Biochemist: The target is a bacterial ferrous iron transporter FeoA-like domain-containing protein: MNLLEAEEGKEYIVKEILTDDEELNAFLFSLGCYSGEPITVISHLKGGCVVSIKDGRYNMDTDLAKAISI

The starting antibody Fv, numbered sequentially along each chain, is: VH: QVELVQSGAEVKKPGESLKISCKGSGYSLTSLYIGWVRQAPGKGLEWMGEIDIKKGDTEYSPSFQGQVTISADKSISTAYLQWSSLKASDTAMYYCARVFILLWLLKYWGQGTLVTVSS VL: DIALTQPASVSGSPGQSITISCTGTSSAIGNWNTLSWYQQHPGKAPKLMIYEVTKRPSGVSNRFSGSKSGNTASLTISGLQAEDEADYYCSSADDFTRDAVFGGGTKLTVL

Backbone model:
């Protein structure tokens, strides 16, 4: 299951990040987005979603949201 | 290491066409967005738009919609900025940058391409 | 739809602290952490100094710090040095449309 399939407002635990972009993964890690950390989809938008990570809100496109397993 | 190398400076006349390039290396195509930023002489930075290199999908700033064409050739990891008919007001430095869409952040920049359009 | 407003110029003496402001809307600044600051020396590409309002990339001096209050973000430079003389831009994206925007830029003069 990935973030695009997540229920809005429900907290999930990240299982893994399925990207091969090590720098993007390092940025995600710096925000608290990595295996075992909580993540919440605030809203689904056309072309992606808005997520909450450690009280921060971020816009993710569809491809990135699909790469985040929960 | 990520590197963006832009095509060389251009001197053009009004009405001529132009296509400038931004070739990237040292990154994967998984989340590759390239954005274009304009800076007129002595002026500030202006966002022009971006392209998803992998899909070819573009998004333009409203001020630049219909004024330029952003395109890509993913086989050579290259983004393009193109004018069909240059104006003197297009005289500017043009930068490309890698867009981290999650954060909307431009960490890696090309060296710039100076475009001069004069009679 | 001007989103980000900066003062045209600021100045300070070596060793002082100065602050550059960036004011926008709640959709551009107030509700979100997607605000960055860029430094640009003449003839050079911009350099990322602060991202996510407060975070410094590796290799950026801790003399540079960022904050926000309401719809105003601030870049603070402590221990001002001659090399800090440059143009500074804030940048953000609209959370819903993802339209990116730069502030008008601030020229910092070190006297």
């Amino acid at each position: 299951m990935n973030l695009l399939e997540a229920e809005e407002g429900k907290e999930y635990i990240v299982k893994e990040i399925l990207t091969d972009d090590e720098e993007l993964n390092a940025f995600l890690f710096s925000l608290g987005c990595y295996s075992g950390e909580p993540i919440t989809v605030i809203s689904h938008l056309k072309g992606g979603c808005v997520v909450s990570i450690k009280d921060g809100r971020y816009n993710m496109d569809t491809d990135l949201a699909k790469a985040i397993s929960i | 290491q990520v590197e963006l190398v832009q095509s060389g400076a251009e001197v053009k006349k009004p009405g001529e066409s132009l296509k400038i390039s931004c070739k990237g290396s040292g990154y994967s195509l998984t989340s590759l967005y390239i954005g274009w930023v304009r800076q007129a002489p002595g002026k500030g930075l202006e966002w022009m738009g971006e392209i998803d290199i992998k899909k070819g999908d573009t998004e333009y700033s409203p001020s630049f919609q219909g004024q330029v064409t952003i395109s890509a050739d993913k086989s050579i990891s290259t983004a393009y900025l193109q004018w069909s008919s240059l104006k003197a007001s297009d005289t500017a430095m043009y930068y490309c940058a890698r867009v981290f869409i999650l954060l909307w952040l431009l960490k890696y920049w090309g060296q710039g391409t100076l475009v001069t359009v004069s009679s | 739809d001007i989103a980000l407003t900066q003062p045209a110029s600021v100045s300070g003496s070596p060793g002082q602290s100065i602050t550059i402001s960036c004011t926008g809307t709640s959709s551009a600044i107030g509700n979100w952490n997607t605000l960055s600051w860029y430094q640009q020396h003449p003839g050079k590409a911009p350099k990322l100094m602060i991202y996510e309002v407060t975070k410094r990339p590796s290799g950026v001096s801790n003399r540079f710090s960022g904050s926000k209050s309401g719809n105003t973000a601030s870049l603070t430079i402590s221990g001002l040095q001659a090399e800090d003389e440059a143009d500074y831009y804030c940048s953000s994206a609209d959370d819903f449309t993802r339209d990116a925007v730069f502030g008008g830029g601030t020229k910092l003069t070190v006297l």

Structural biologist: All structures and effects here come from comparing computed predictions, not from measurements.

Biochemist: Does the VH/VL pair bind more tightly with VL D95L?

Structural biologist: Yes, far more tightly in the prediction, so it becomes the running best. The start has no reliable pose, whereas L95 in CDR-L3 packs against target R57, Y58 and N59, with a backbone hydrogen bond to N59. Leucine probably tolerates burial there better than a charged aspartate.

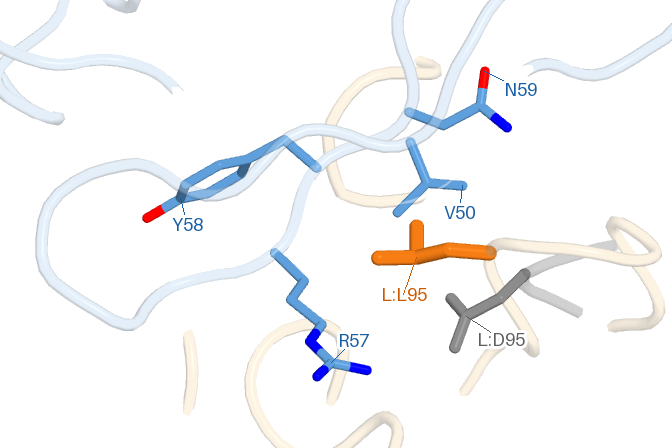
VL D95L, old side chain gray and new orange, with target V50, R57, Y58 and N59 in blue. Dashes in these pictures mark polar contacts in a single prediction; a bond that most other predictions lack is treated as absent in the text.

Biochemist: Is the interaction likely to be reinforced by VH K55H + VH I101P + VL F96N?

Structural biologist: No, it is predicted to be undermined. VH P101 reaches target L24, but VH H55 loses the salt bridge to target D63, and VL N96 only grazes target S43 and V50, where phenylalanine packed. Either loss could matter.

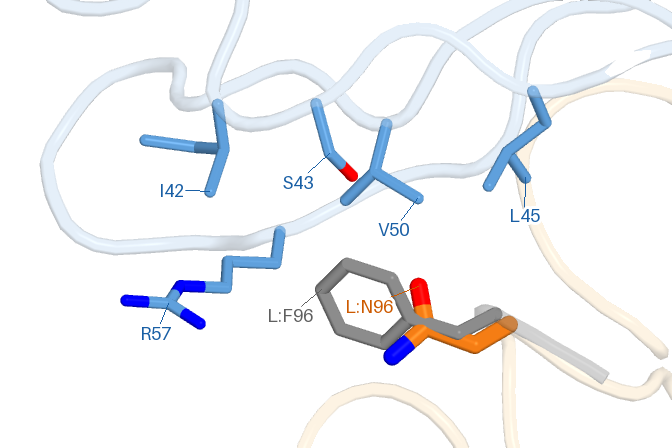
VL F96N beside target S43, L45 and V50.

Biochemist: What is your estimate for VH L102S: does it strengthen, weaken or preserve binding?

Structural biologist: It greatly weakens it, by this estimate. L102 in CDR-H3 nestles among target F27, L28, Y58, M60 and L64, its backbone hydrogen-bonded to that of N59. Serine leaves no dependable pose, presumably being too small and polar for this hydrophobic patch.

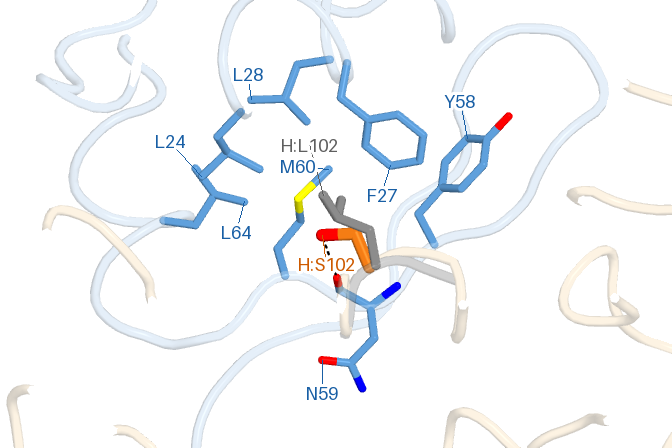
VH L102S among target F27, L28, Y58, M60 and L64.

Biochemist: Briefly, what is the expected effect of VH L102G?

Structural biologist: It is expected to diminish binding sharply, again with no settled pose. Glycine could still offer the backbone bond, which suggests that leucine's side chain is the anchor.

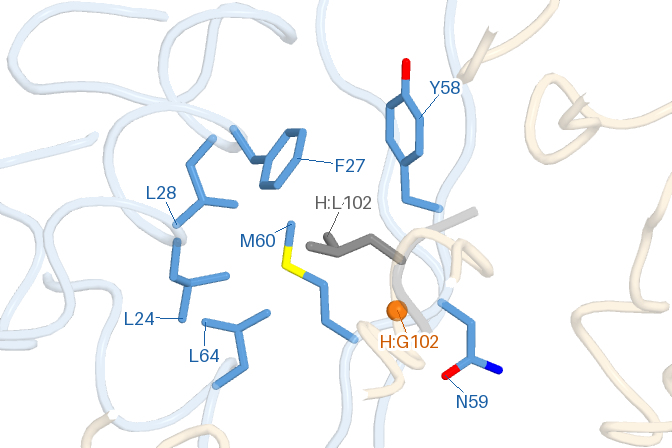
VH L102G among target F27, Y58, N59 and L64.

Biochemist: True or false: VH S31R + VH W104L would boost affinity.

Structural biologist: True, predicted affinity rises greatly, and both carry forward. In CDR-H1, S31 only brushed target D61, while R31 packs against target L24. VL N33 and R98 gain packing on target G56 and N59, respectively. VH 104 makes no steady contact either way, but this step cannot apportion the credit.

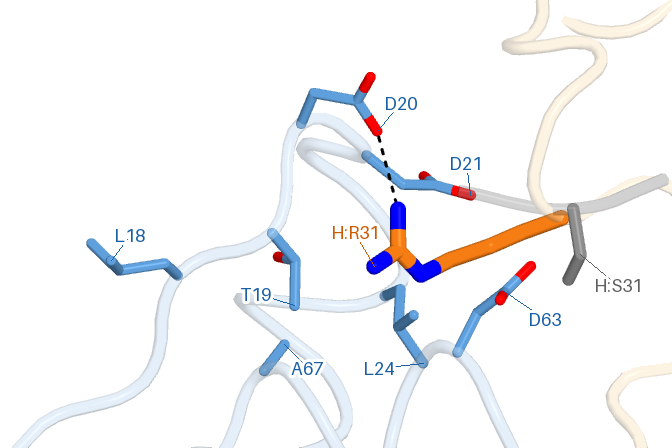
VH S31R near target D21, L24 and D63.

Biochemist: Does VH L29S bind more tightly than the running best?

Structural biologist: No, about as tightly in the model, so it is set aside. Serine skims target D20 and D21 where leucine had no steady contact, while VH L102 slips off target L64.

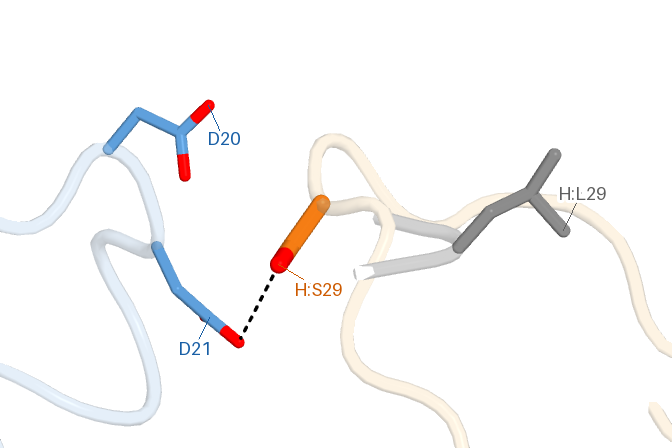
VH L29S near target D20 and D21, with the old binder laid onto the new pose.

Biochemist: Is the interaction reinforced by VH R31S + VH K55H?

Structural biologist: No, it is predicted to stay much as it is. Position 31 stops packing on target L24, and position 55 loses its bridge to target D63. VH K54 forms a bridge to D63 instead, which may compensate.

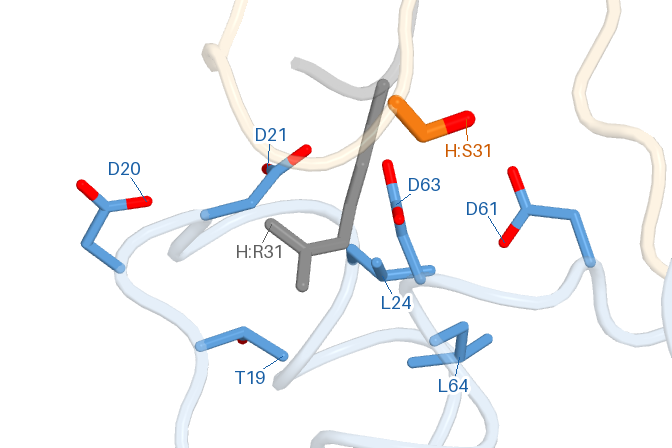
VH R31S near target L24, D61 and D63.

Biochemist: Does binding get worse or better with VL L95W + VL F96Q?

Structural biologist: Far worse, the prediction says. W95 contacts target V50 and N59 but gives up R57, Y58 and the backbone bond. Q96 abandons target I42, S43 and V50. Tryptophan may be too bulky and glutamine too polar, though their effects are not separated.

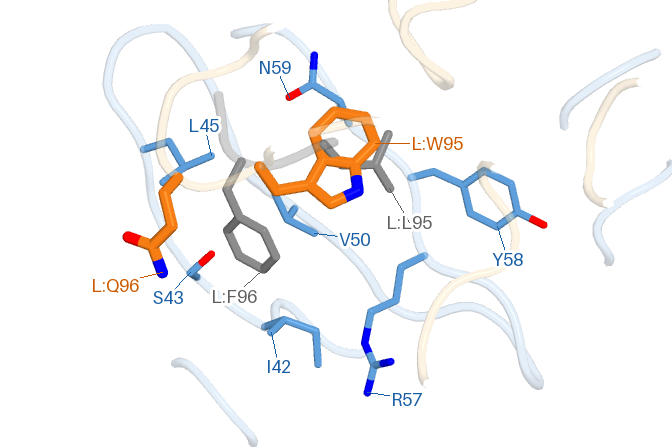
VL L95W + VL F96Q with target I42, S43, V50, R57, Y58 and N59.

Biochemist: Would VH L29S + VH Y33F + VH K107D strengthen, weaken or preserve binding?

Structural biologist: Strengthen it, by this estimate, and all three join the running best. S29 hydrogen-bonds to target D21, and VH I101 gains a backbone bond to target N59. F33 still packs on target D61 without tyrosine's hydrogen bond, while D107 trades a salt bridge with target E23 for a nearby like charge. These mixed changes do not readily explain the gain, especially as L29S alone was neutral.

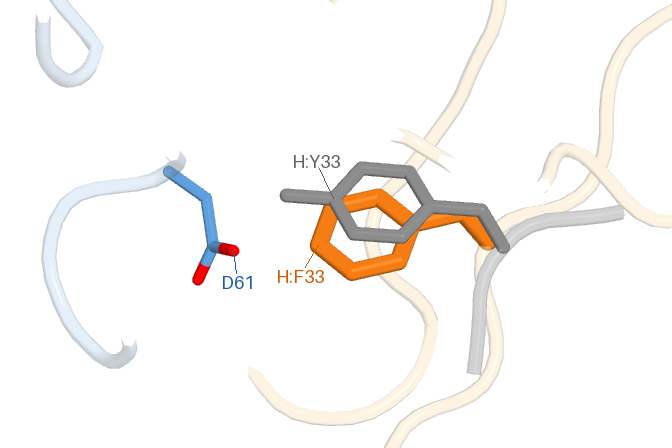
VH Y33F beside target D61.

Biochemist: What effect is expected from VH T30S + VH L102Y + VL Y51I?

Structural biologist: Binding is expected to diminish. VH Y102 keeps the backbone bond and most packing but loses target Y58. Neither VH 30 nor VL 51 makes steady contact before or after, so a poorer fit of the larger ring is plausible, though not isolated.

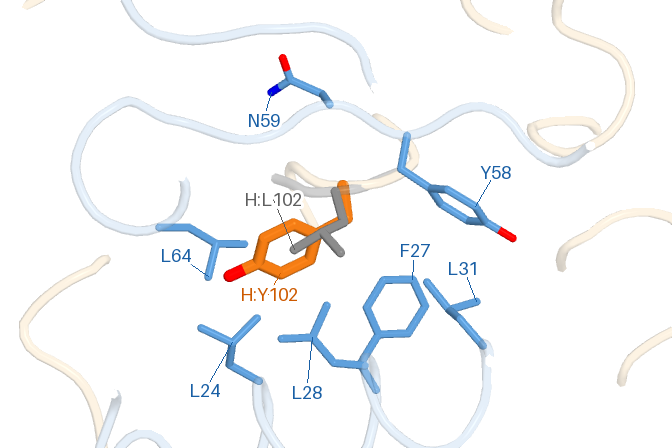
VH L102Y among target L24, F27, Y58 and L64.

Biochemist: True or false: VH S29R + VL Y51W + VL F96V would raise affinity.

Structural biologist: False; computed affinity falls steeply. VH R29 bonds to the backbone of target D20 instead of to D21. VL W51 reaches target F27, but VL V96 exchanges target I42, S43 and V50 for L45. Valine may be too short to cover that surface, and VH contacts with target E23, L24 and D61 also disappear.

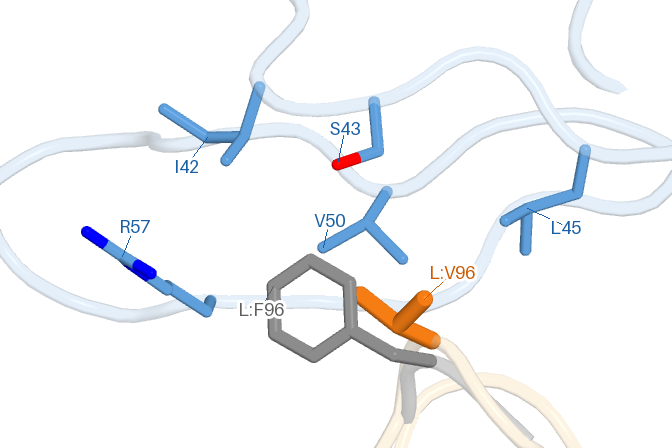
VL F96V beside target I42, S43, L45 and V50.

Biochemist: Is binding worse or better with VH K55H alone?

Structural biologist: Worse, as modelled. This CDR-H2 lysine forms a salt bridge with target D63, which the mostly neutral histidine hardly touches. No substitute bridge from VH K54 appears this time, perhaps explaining the difference from the neutral step.

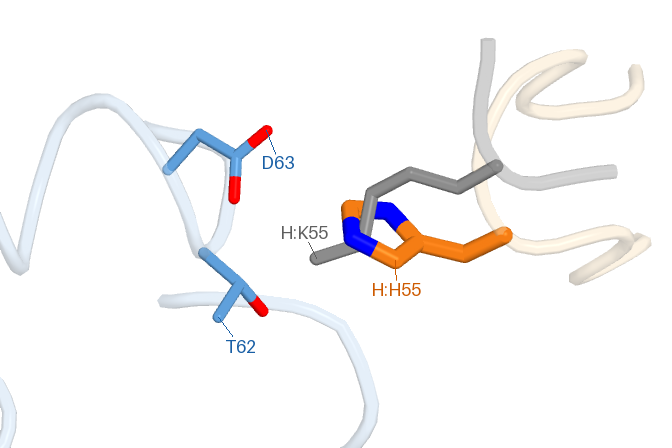
VH K55H beside target T62 and D63.

Biochemist: Does VL N33S bind more tightly than the running best?

Structural biologist: No, less tightly in the prediction. In CDR-L1, serine retains the hydrogen bond to target R57's backbone but loses asparagine's packing on G56 and R57. The bond alone seems insufficient.

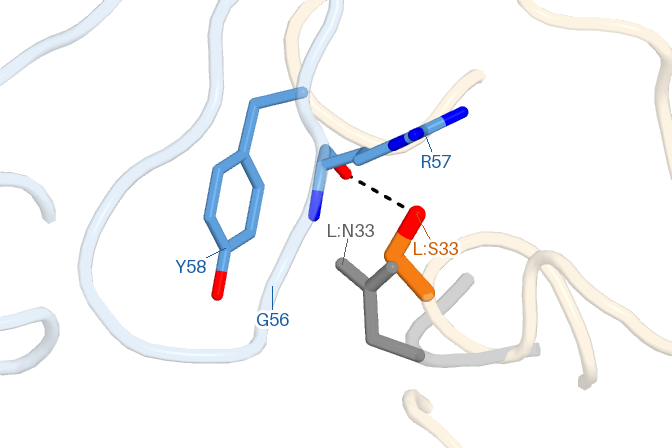
VL N33S beside target G56, R57 and Y58.

Biochemist: Is the interaction likely to be reinforced by VH I101Y + VL G30W?

Structural biologist: No, it is predicted to be about unchanged, so neither is kept. VH Y101 lies against target N59, M60 and D61 but loses its backbone bond to N59, possibly an even trade. VL 30 just brushes target R57 either way.

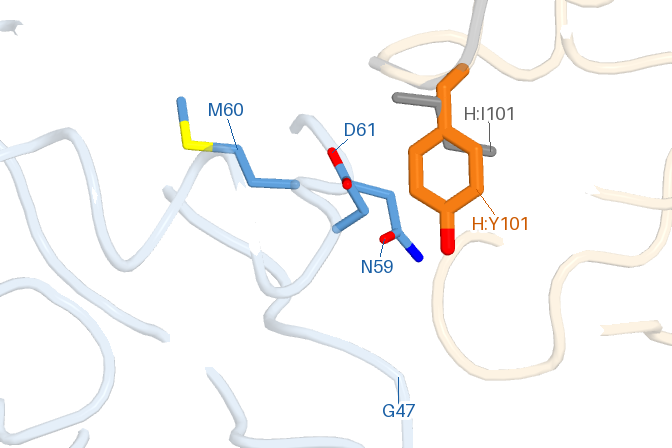
VH I101Y beside target N59, M60 and D61.

Biochemist: What is your estimate for VH R31S + VL N31D?

Structural biologist: Binding weakens, by this estimate. VH R31 now packs on target D21 and L24 and forms a salt bridge with D61. Serine's hydrogen bonds to target D61 and D63 may not repay those losses. VL 31 stays at the fringe of target R57, but its new charge could also contribute.

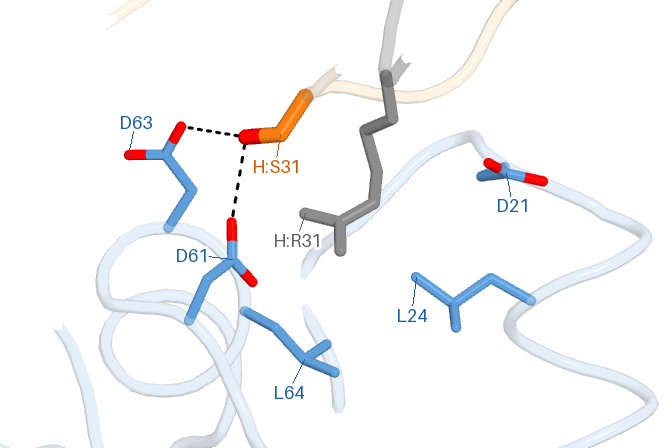
VH R31S with target D21, L24, D61 and D63.

Biochemist: What is the expected effect of VH R98K + VH F100E?

Structural biologist: It is expected to enhance binding, and both replacements stay. K98 loses the salt bridge to target E23, and E100 keeps target F27 but loses L24. Meanwhile VH L102 gains target L28 and M60 while releasing L24, and VL Y51 meets target F27. CDR-H3 may settle better, since the edited residues' own contacts do not explain the gain.

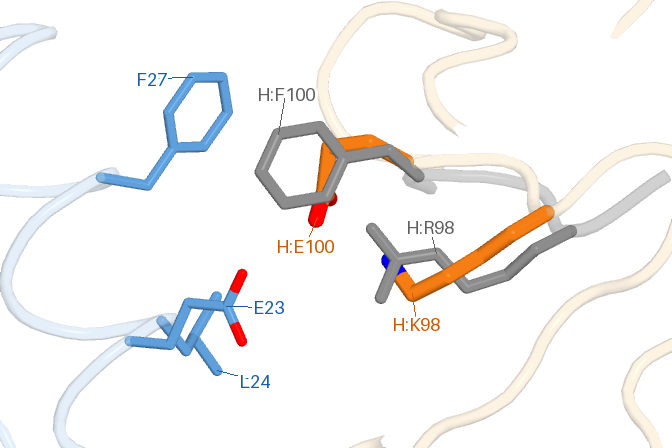
VH R98K + VH F100E with target E23, L24 and F27.

Biochemist: Which design ranks highest overall?

Structural biologist: The one carrying VL D95L with VH L29S + S31R + Y33F + R98K + F100E + W104L + K107D. It has a confident modelled interface and is predicted to bind far better than the start: VH: QVELVQSGAEVKKPGESLKISCKGSGYSSTRLFIGWVRQAPGKGLEWMGEIDIKKGDTEYSPSFQGQVTISADKSISTAYLQWSSLKASDTAMYYCAKVEILLLLLDYWGQGTLVTVSS VL: DIALTQPASVSGSPGQSITISCTGTSSAIGNWNTLSWYQQHPGKAPKLMIYEVTKRPSGVSNRFSGSKSGNTASLTISGLQAEDEADYYCSSADLFTRDAVFGGGTKLTVL

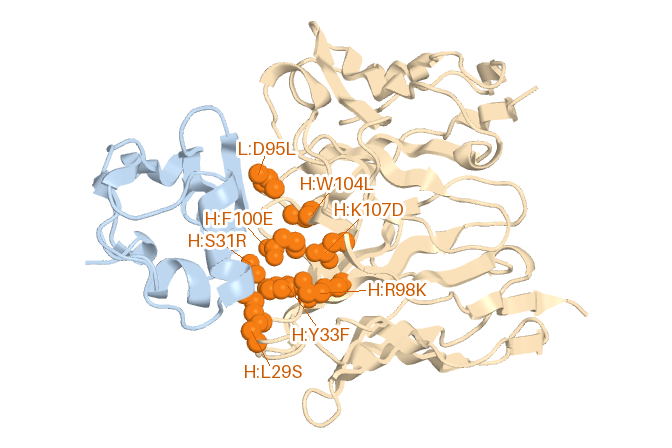
The whole final complex, target pale blue and binder pale orange, with side chains that differ from the start as orange spheres.

Biochemist: What does this target want from a binder?

Structural biologist: The predictions favor two leucine anchors, each with a backbone hydrogen bond to target N59. VH L102 sits against target F27, L28, M60 and L64, and VL L95 lies along the target strand from R57 to N59. Nearby, they favor asparagine at VL 33 for packing plus a hydrogen bond, and apparently phenylalanine at VL 96 over target I42, S43 and V50, although it is only ever replaced in combinations.

For the target's acidic residues, they favor positive or polar partners: VH K54 and K55 at D63 and, less certainly, VH R31 at D61 and VH S29 at D21.

They disfavor serine or glycine at VH 102, aspartate at VL 95, serine at VL 33 and an uncompensated histidine at VH 55. Combinations that put a larger aromatic ring at either anchor also fare worse.